Side-chain changes in a minibinder against ribonuclease VapC

The target is the bacterial ribonuclease VapC, or possibly one domain of it. The site spans several helices and their adjoining loops, where a hydrophobic patch lies among charged side chains and exposed backbone groups. All structures and binding outcomes here come from a structure prediction model, and none is measured.

Target sequence: MSVLLDTHVWVWWLTARSPLPARERDALDALAGRRDLCLSAISLWEAQMLHSKARLEIPLALADWLEQAADERMLTVLPLDTAVVLALESLPRSFHGDPADRLIVATARSRRMPLATHDAAIRRSRAVPLWKA

Starting binder, 94 residues: MKKTAEEVAEDVWEALEEVLKKLGLEEEKPELDSVFEPKEPDAFFLNFGVYKGDEIKAFVRIFQRNGGKYLLFVDSKDLELYREVLKALKEKLS

Computed backbone of the complex, before any changes:
Amino acid sequence: MSVLLDTHVWVWWLTARSPLPARERDALDALAGRRDLCLSAISLWEAQMLHSKARLEIPLALADWLEQAADERMLTVLPLDTAVVLALESLPRSFHGDPADRLIVATARSRRMPLATHDAAIRRSRAVPLWKA
Amino acid sequence: MKKTAEEVAEDVWEALEEVLKKLGLEEEKPELDSVFEPKEPDAFFLNFGVYKGDEIKAFVRIFQRNGGKYLLFVDSKDLELYREVLKALKEKLS
Repeated sequence: MSVLLDTHVWVWWLTARSPLPARERDALDALAGRRDLCLSAISLWEAQMLHSKARLEIPLALADWLEQAADERMLTVLPLDTAVVLALESLPRSFHGDPADRLIVATARSRRMPLATHDAAIRRSRAVPLWKA
Repeated sequence: MKKTAEEVAEDVWEALEEVLKKLGLEEEKPELDSVFEPKEPDAFFLNFGVYKGDEIKAFVRIFQRNGGKYLLFVDSKDLELYREVLKALKEKLS
């Protein structure tokens, strides 16, 4: 079963940084080896935006890092397509996530895929099944 | 001929030792922290740390599938170490 990464978990997984427990990092490594990891194309944009604002620790060479971190040998980047956009209509009205969070959750919903996230608002929303390591 | 995870780890070890010698970092040592190989034999992750005593100075993660292009993830707060490690690994594993 494929798992969708949110942007922070994706970055944390590949920089070997807190706050991911080692058990979670090892489980994500195993998913990558089986080709069971997915990433929303929106996460590529979000990583650039957060990096430009010093809100996400990415190694100094952003362009080099992005090319490797999104490489098809390791994970599948999912497009923003019609199904994703239509899934936005099914999000709970109480879910007030920013545009990137909404699109990532909608991607997970449209593909019926669990989401790997540490975001408390997303987890409380029950808008998508949560991946458990 | 496709290298095994063990052969790649030896290449990485040598590259890291060369960088540390070049930078005069005599108290720092590379260590292979873990190898993750799924039961399918066509992929692996290698995880190295560079340590000064108990202090970790750099992380290096390497992924390969089917003998193809290596994916390299270097993380260090020491900018010179970061740059030299990344350069050496790109050369060694090209």

The patch includes target W13, L14, A69 and M74, with R17, R25, D29, R35 and R73 around it. The binder meets this surface mainly with four strands. Each variant is made from the baseline, meaning the best design so far, and compared with it.

1. With P41E/L72K, the binder is predicted to hold the target far more firmly than the starting design does. Binder P41 sits in a loop with no steady contact, whereas glutamate lies against target G33, R34 and R35 and forms a salt bridge with R35. Position 72, on strand 4, keeps its backbone hydrogen bond to target Q68. An acid beside two arginines is the likelier source of the gain, though neither mutation is tested alone. Both are carried forward.

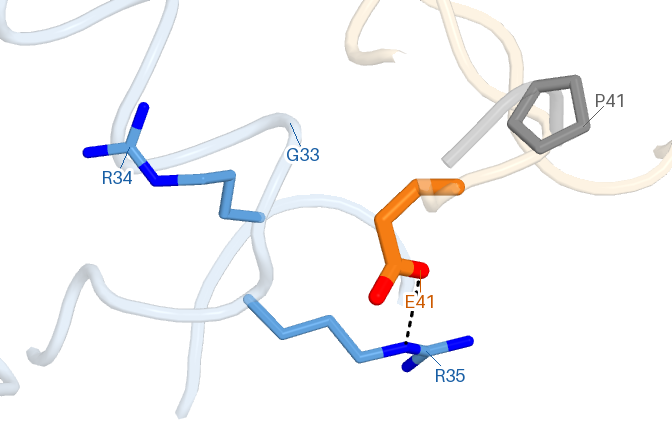
P41E beside target G33, R34 and R35, with the old binder laid onto the new pose, the old side chain gray, the new one orange and target residues blue. Dashes in these pictures mark polar contacts in a single prediction; the text follows the consensus of the predictions, so the two can differ.

2. In our computational screen, R65D/F73L is predicted to weaken binding greatly. Binder R65, on strand 3, hydrogen-bonds to the backbone of target A32, G33 and R73; aspartate is short, cannot donate those bonds and only grazes R73. On strand 4, leucine keeps the contacts of binder F73 with target Q68 and M74 but loses L14 and A69. The salt bridge from binder E41 also goes. Either mutation could be costly, and neither is kept.

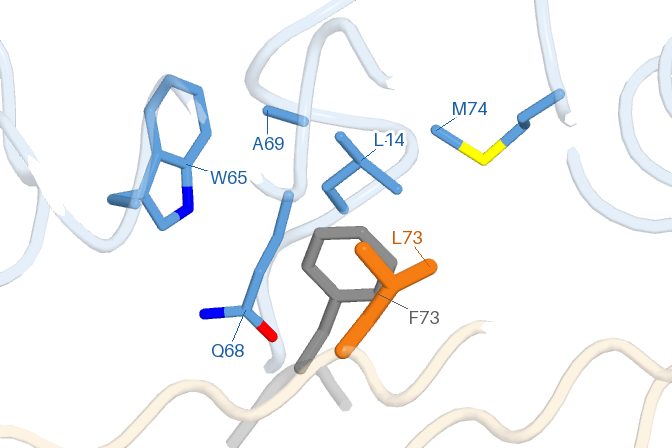
F73L with target L14, W65, Q68, A69 and M74.

3. When E41T/F73Y is applied, binding is expected to weaken sharply. Threonine at binder 41 has no charge to pair with target R35. Tyrosine at 73 touches target L14 and hydrogen-bonds to its backbone, but gives up Q68, A69 and M74. Satisfying the hydroxyl may pull the ring out of its hydrophobic seat, although that cost cannot be separated from the change at 41. The baseline stands.

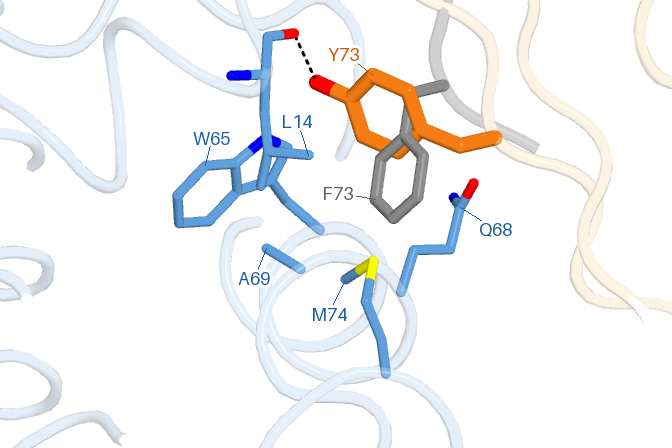
F73Y with target L14, W65, Q68, A69 and M74.

4. For D75R/Y82R, predicted affinity is far lower than the baseline's. Binder D75, on strand 4, pairs with target R17 and hydrogen-bonds to the backbone of A16. Arginine trades these for a contact with target T15 and a salt bridge to E57. Position 82, on helix 2, touches target P59 either way. The new salt bridge apparently does not make up for what the pair disturbs, and both mutations are dropped.

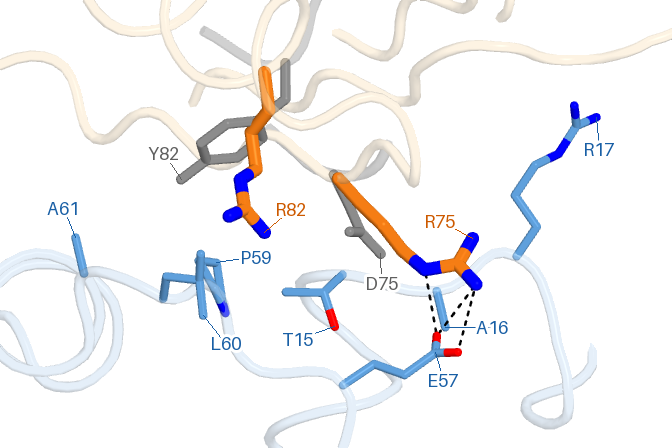
D75R and Y82R among target T15, A16, R17, E57 and P59.

5. In the model, N47H/K77Q seems to bind less strongly than the baseline. Binder N47, on strand 2, hydrogen-bonds to target D29, while the larger histidine bonds to and rests against R25 instead. In the loop, binder K77 lies along target R17, which glutamine hardly reaches. Binder D75 also loses its packing against that arginine. Added bulk at 47 or looser contact around target R17 could be responsible, and the pair is left behind.

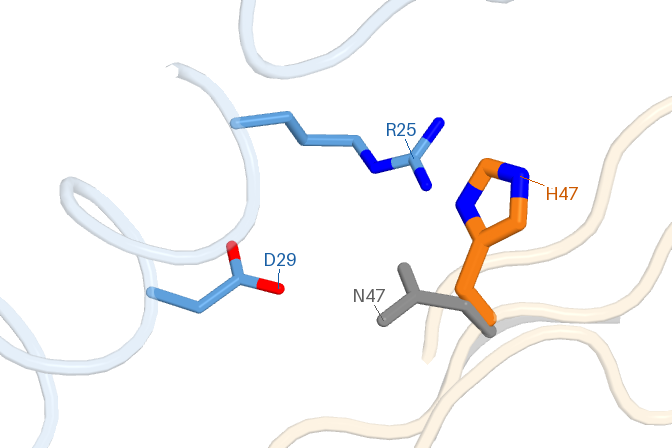
N47H near target R25 and D29.

6. With F73N/D75Y, the binder is predicted to hold the target far less firmly. The model gives no reliable pose, so there are no new contacts to interpret. Chemically, the pair takes a ring away from the hydrophobic patch and replaces the acid facing target R17 with a bulky aromatic, either of which could unseat strand 4. The baseline is unchanged.

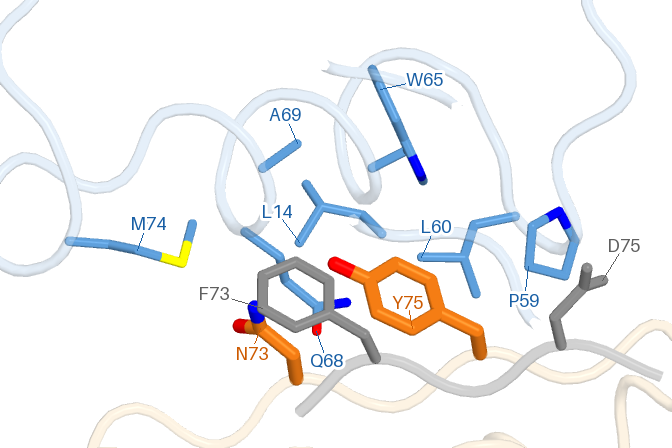
F73N and D75Y with target L14, P59, L60, W65, Q68, A69 and M74.

7. In the screen, P38S is predicted to strengthen binding. Binder P38, on strand 1, rests on target G33, yet serine makes no steady contact. Instead, binder F36 picks up G33, while E41 loses its packing against target R35. Proline restricts the backbone and lacks an amide hydrogen, so replacing it may let the strand settle better. That is an inference, but the gain belongs to this one mutation, which joins the baseline.

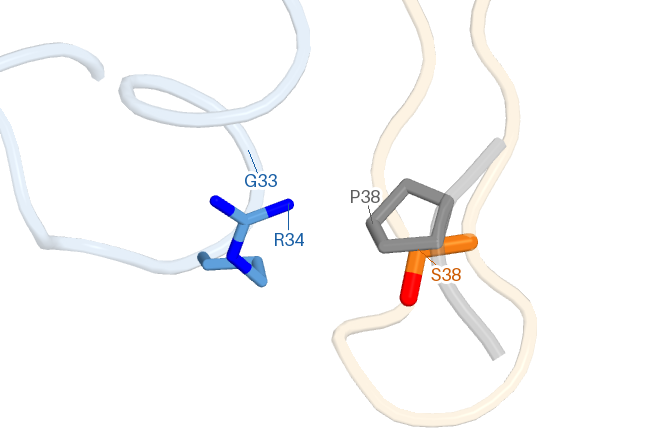
P38S next to target G33 and R34.

8. When F36L/D75A is applied, predicted binding stays about the same. On strand 1, binder F36 covers target D29, A30 and G33, while leucine touches D26 and D29. Alanine at 75 still meets target T15 but cannot pair with R17, and binder R61 gains contacts with target W13 and the L14 backbone. The salt bridge at 75 thus looks dispensable in this setting. Neither mutation is adopted.

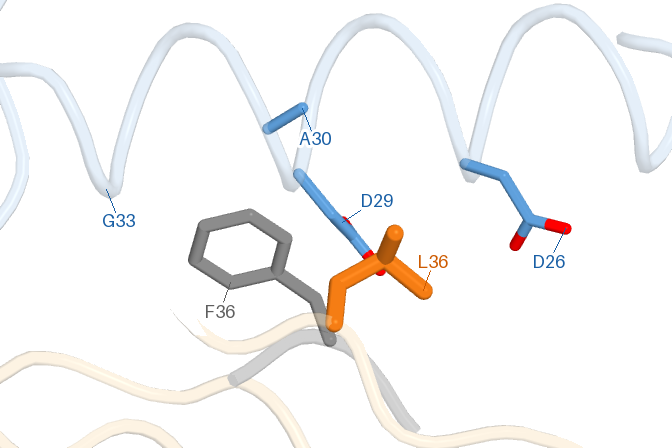
F36L against target D26, D29, A30 and G33.

9. For R65K/L79F, computed affinity is similar to the baseline's. Lysine at binder 65 keeps the hydrogen bond to the target G33 backbone but loses those to A32 and R73, and binder E41 loses its salt bridge. On helix 2, phenylalanine reaches target L60, where binder L79 has no steady contact. Lysine may be an adequate donor, or the new packing may offset a loss. The baseline stays.

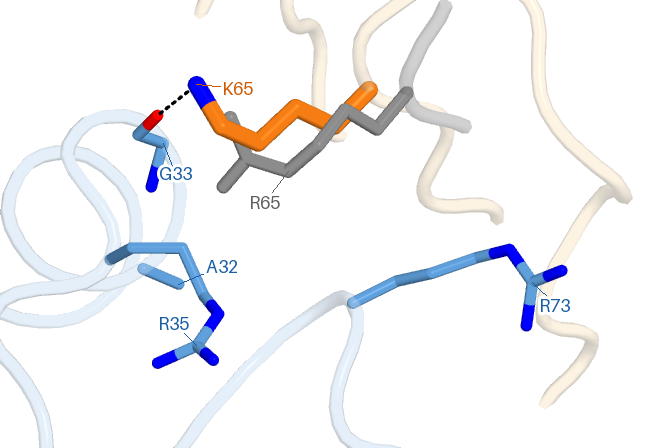
R65K with target A32, G33, R35 and R73.

10. L71F/D75E appears in the model to bind far less strongly than the baseline. On strand 4, phenylalanine at 71 touches target Q68, D71 and M74, just as leucine does. Glutamate at 75 reaches target P59 and the A16 backbone but no longer pairs with R17, and binder F63 comes off target M74. Since alanine loses the same salt bridge in variant 8 without an overall cost, extra bulk at one or both positions is the more plausible problem. Both are discarded.

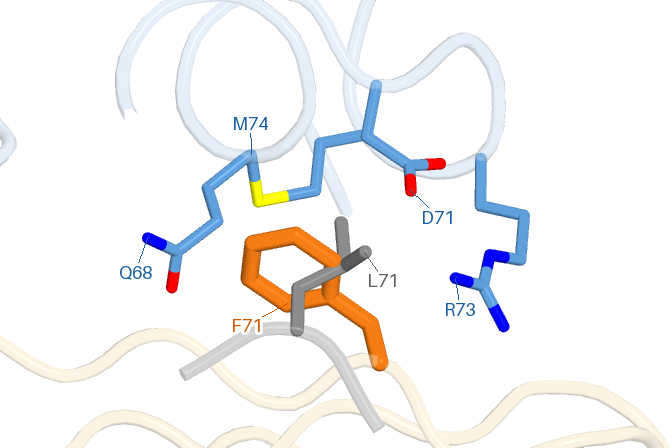
L71F beside target Q68, D71, R73 and M74.

11. With F59P/F63I, the binder is expected to hold the target less firmly. Both strand 3 positions keep their partners, target A16 for 59 and target R73 and M74 for 63. The changes show up elsewhere, as binder F36 shifts from target D29 and A30 to R34, and binder E41 leaves target G33. Proline may distort the sheet, though losing the ring at 63 could also matter. The pair is not kept.

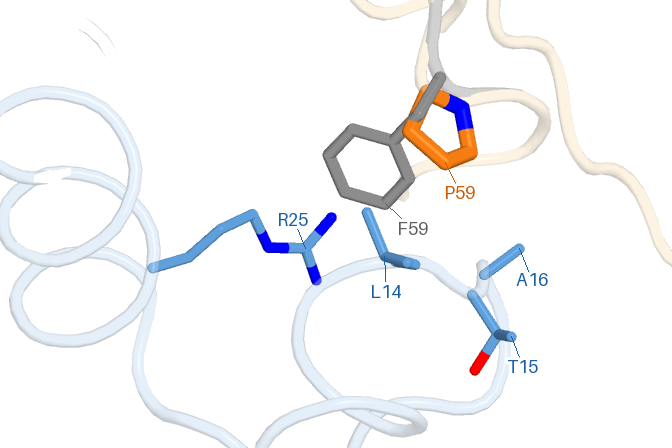
F59P near target L14, T15, A16 and R25, with the old binder laid onto the new pose.

12. In the screen, S76A/K77E is predicted to leave binding essentially unchanged. Alanine at loop position 76 only brushes target R17, while glutamate at 77 turns a like-charge encounter with that arginine into a salt bridge. This looks favorable, but charge pairs on a surface compete with water and often yield little, which may apply here. The baseline keeps S76 and K77.

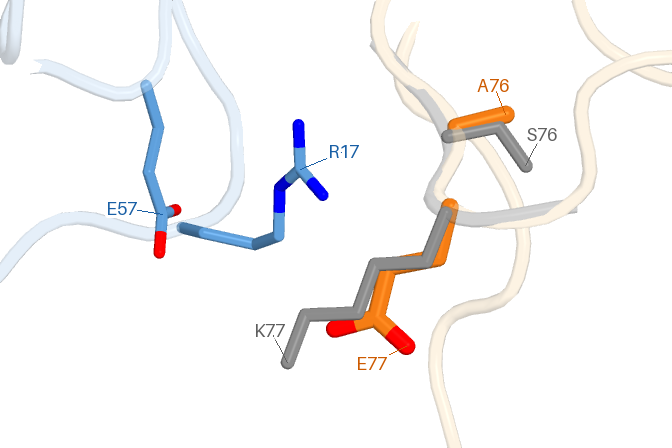
S76A and K77E with target R17 and E57.

13. When L86M is applied, binding is expected to persist about unchanged. Neither leucine nor methionine at this helix 2 position has a steady contact with the target, so the conservative swap has little to act on. L86 stays in the binder.

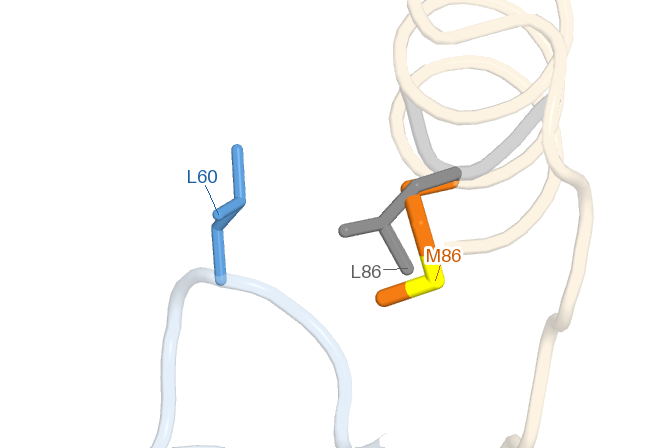
L86M shown with target L60.

14. For N47T/K72I, predicted affinity is higher than the baseline's. Threonine at binder 47 gives up the hydrogen bond to target D29 and only skims R25 and D29, while position 72 keeps its backbone bond to target Q68. The new contacts are indirect: binder F45 reaches target L14, binder F59 reaches target R25, and binder F73 reaches target W65. Both new residues are beta-branched and favor strands, so they may steady the sheet that presents these rings. They enter the baseline together, with their shares of the gain unknown.

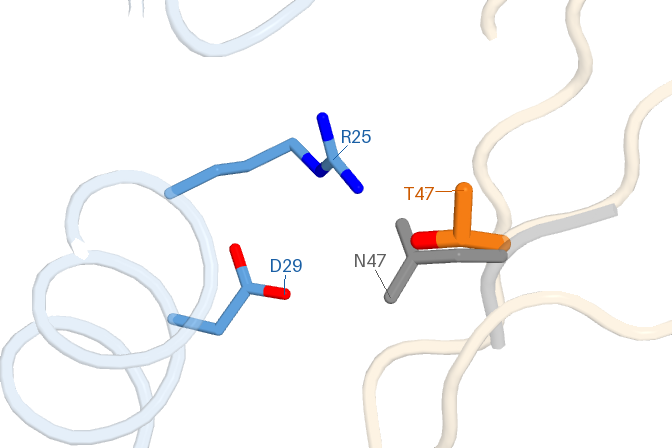
N47T near target R25 and D29.

15. L79G seems, by prediction, to bind about as strongly as the baseline. Binder L79 now rests against target L60, and glycine leaves only a trace of that contact. This bit of helix 2 packing probably contributes little, consistent with the level result for the phenylalanine-containing pair in variant 9. Leucine is retained.

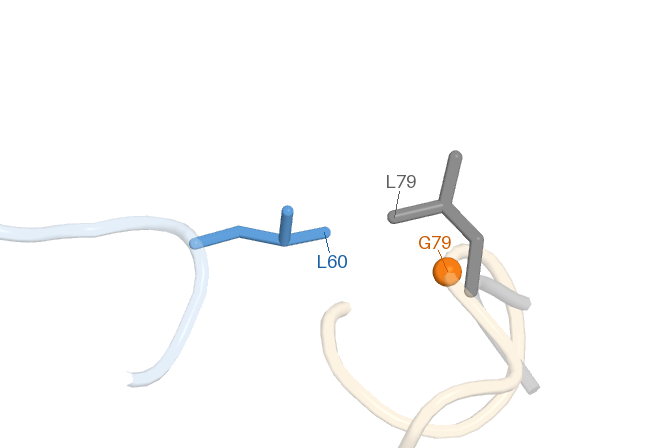
L79G opposite target L60.

16. With D11E/F59L, the modelled binder holds the target about as firmly as before. Position 11, on helix 1, has no steady contact in either form. Leucine at 59 keeps target T15 and A16 but loses R25, and binder F45 slips off target L14. A smaller hydrophobic side chain appears sufficient at 59, but neither mutation is carried forward.

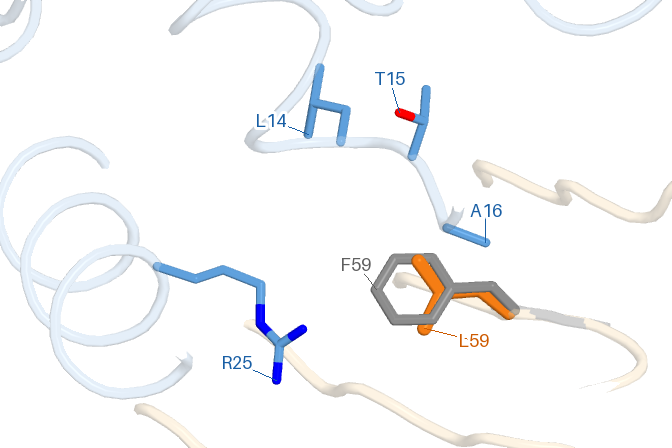
F59L with target L14, T15, A16 and R25.

17. In the screen, R65E is predicted to weaken binding. Binder R65 sits close to target R35, so an acid might look like the better match. However, glutamate loses the hydrogen bonds to the backbone of target A32, G33 and R73 and forms no salt bridge in return; the one from binder E41 disappears too. This single mutation suggests that donating hydrogen bonds here matters more than avoiding a like charge. Arginine stays.

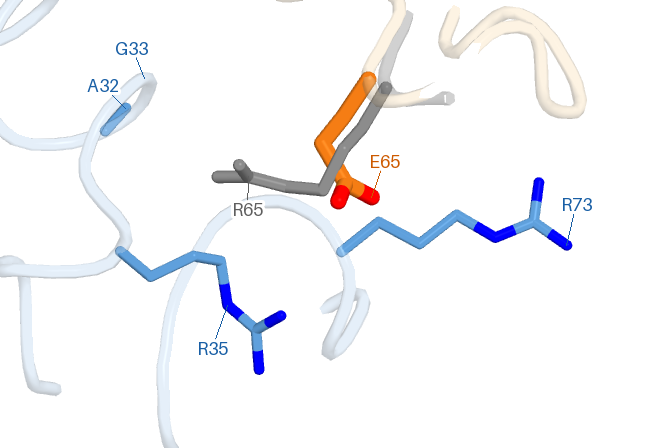
R65E with target A32, G33, R35 and R73.

18. When I56V/L71M is applied, computed binding remains about level. Valine at 56, on strand 3, loses only a glancing contact with target A16. Methionine at 71 keeps target Q68 and D71 but not M74. Binder F45 and F59 shed some packing, while binder S34 gains a hydrogen bond to target R25. A flexible chain may fit at 71 more easily than the ring in variant 10. The baseline is retained.

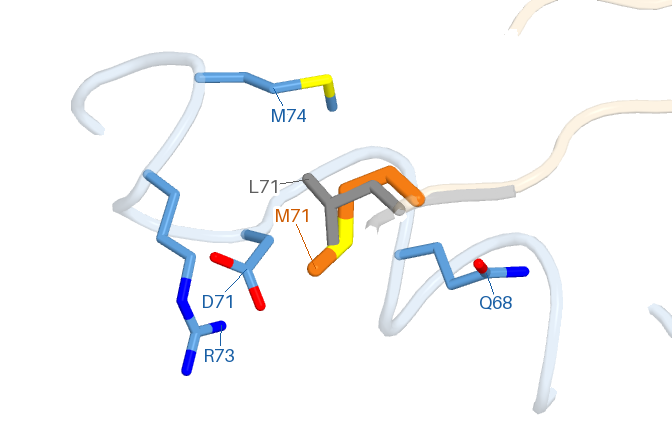
L71M beside target Q68, D71, R73 and M74.

19. For K90R, predicted affinity is similar to the baseline's. Lysine and arginine at this helix 2 position both form a salt bridge with target D64, so the same interaction plausibly gives the same result. The binder keeps K90.

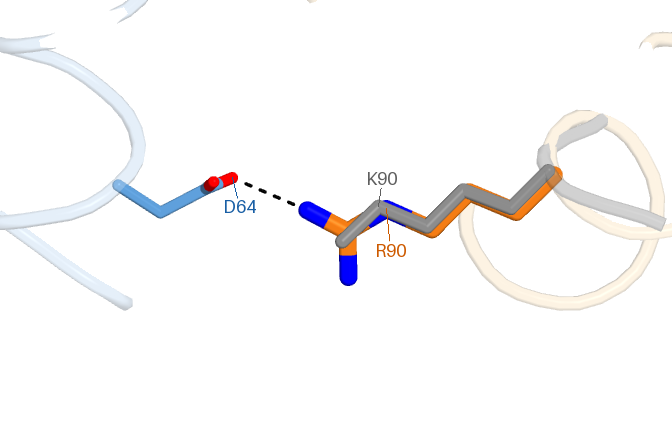
K90R facing target D64.

The best design overall is variant 14, which differs from the start by P38S/P41E/N47T/L72I. It is predicted to bind far better than the start, and its interface is modelled with confidence.

Final binder sequence: MKKTAEEVAEDVWEALEEVLKKLGLEEEKPELDSVFESKEEDAFFLTFGVYKGDEIKAFVRIFQRNGGKYLIFVDSKDLELYREVLKALKEKLS

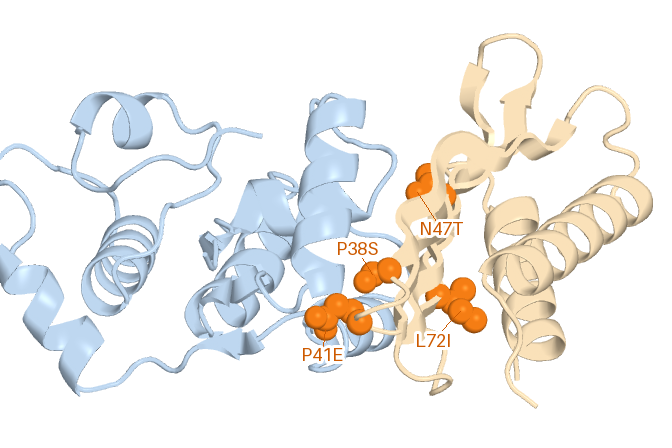
The whole final complex, with the target pale blue, the binder pale orange and the side chains that differ from the start as orange spheres.

For this target, the predictions favor a sheet that lays hydrophobic side chains across target W13, L14, W65, A69 and M74. Binder F45, F63, L71 and F73 supply that face, with phenylalanine or leucine at 59 alongside. Phenylalanine is the safest choice at 73, since every replacement comes with a large predicted loss, although always beside a second mutation. Among the supporting positions, the model prefers serine to proline at 38 and favors the beta-branched pair T47 and I72.

Around that core, the predictions favor a long hydrogen-bond donor at binder 65 for the backbone near target G33, and probably glutamate at 41 beside target R34 and R35. Binder R61 pairs with target D29 but is never varied, and either lysine or arginine serves at 90. Position 75 appears to suit a short side chain, aspartate or alanine. The clearest thing to avoid is an acid at 65; the paired mutations also caution against larger residues at 75, rings at 47 or 71, and proline at 59.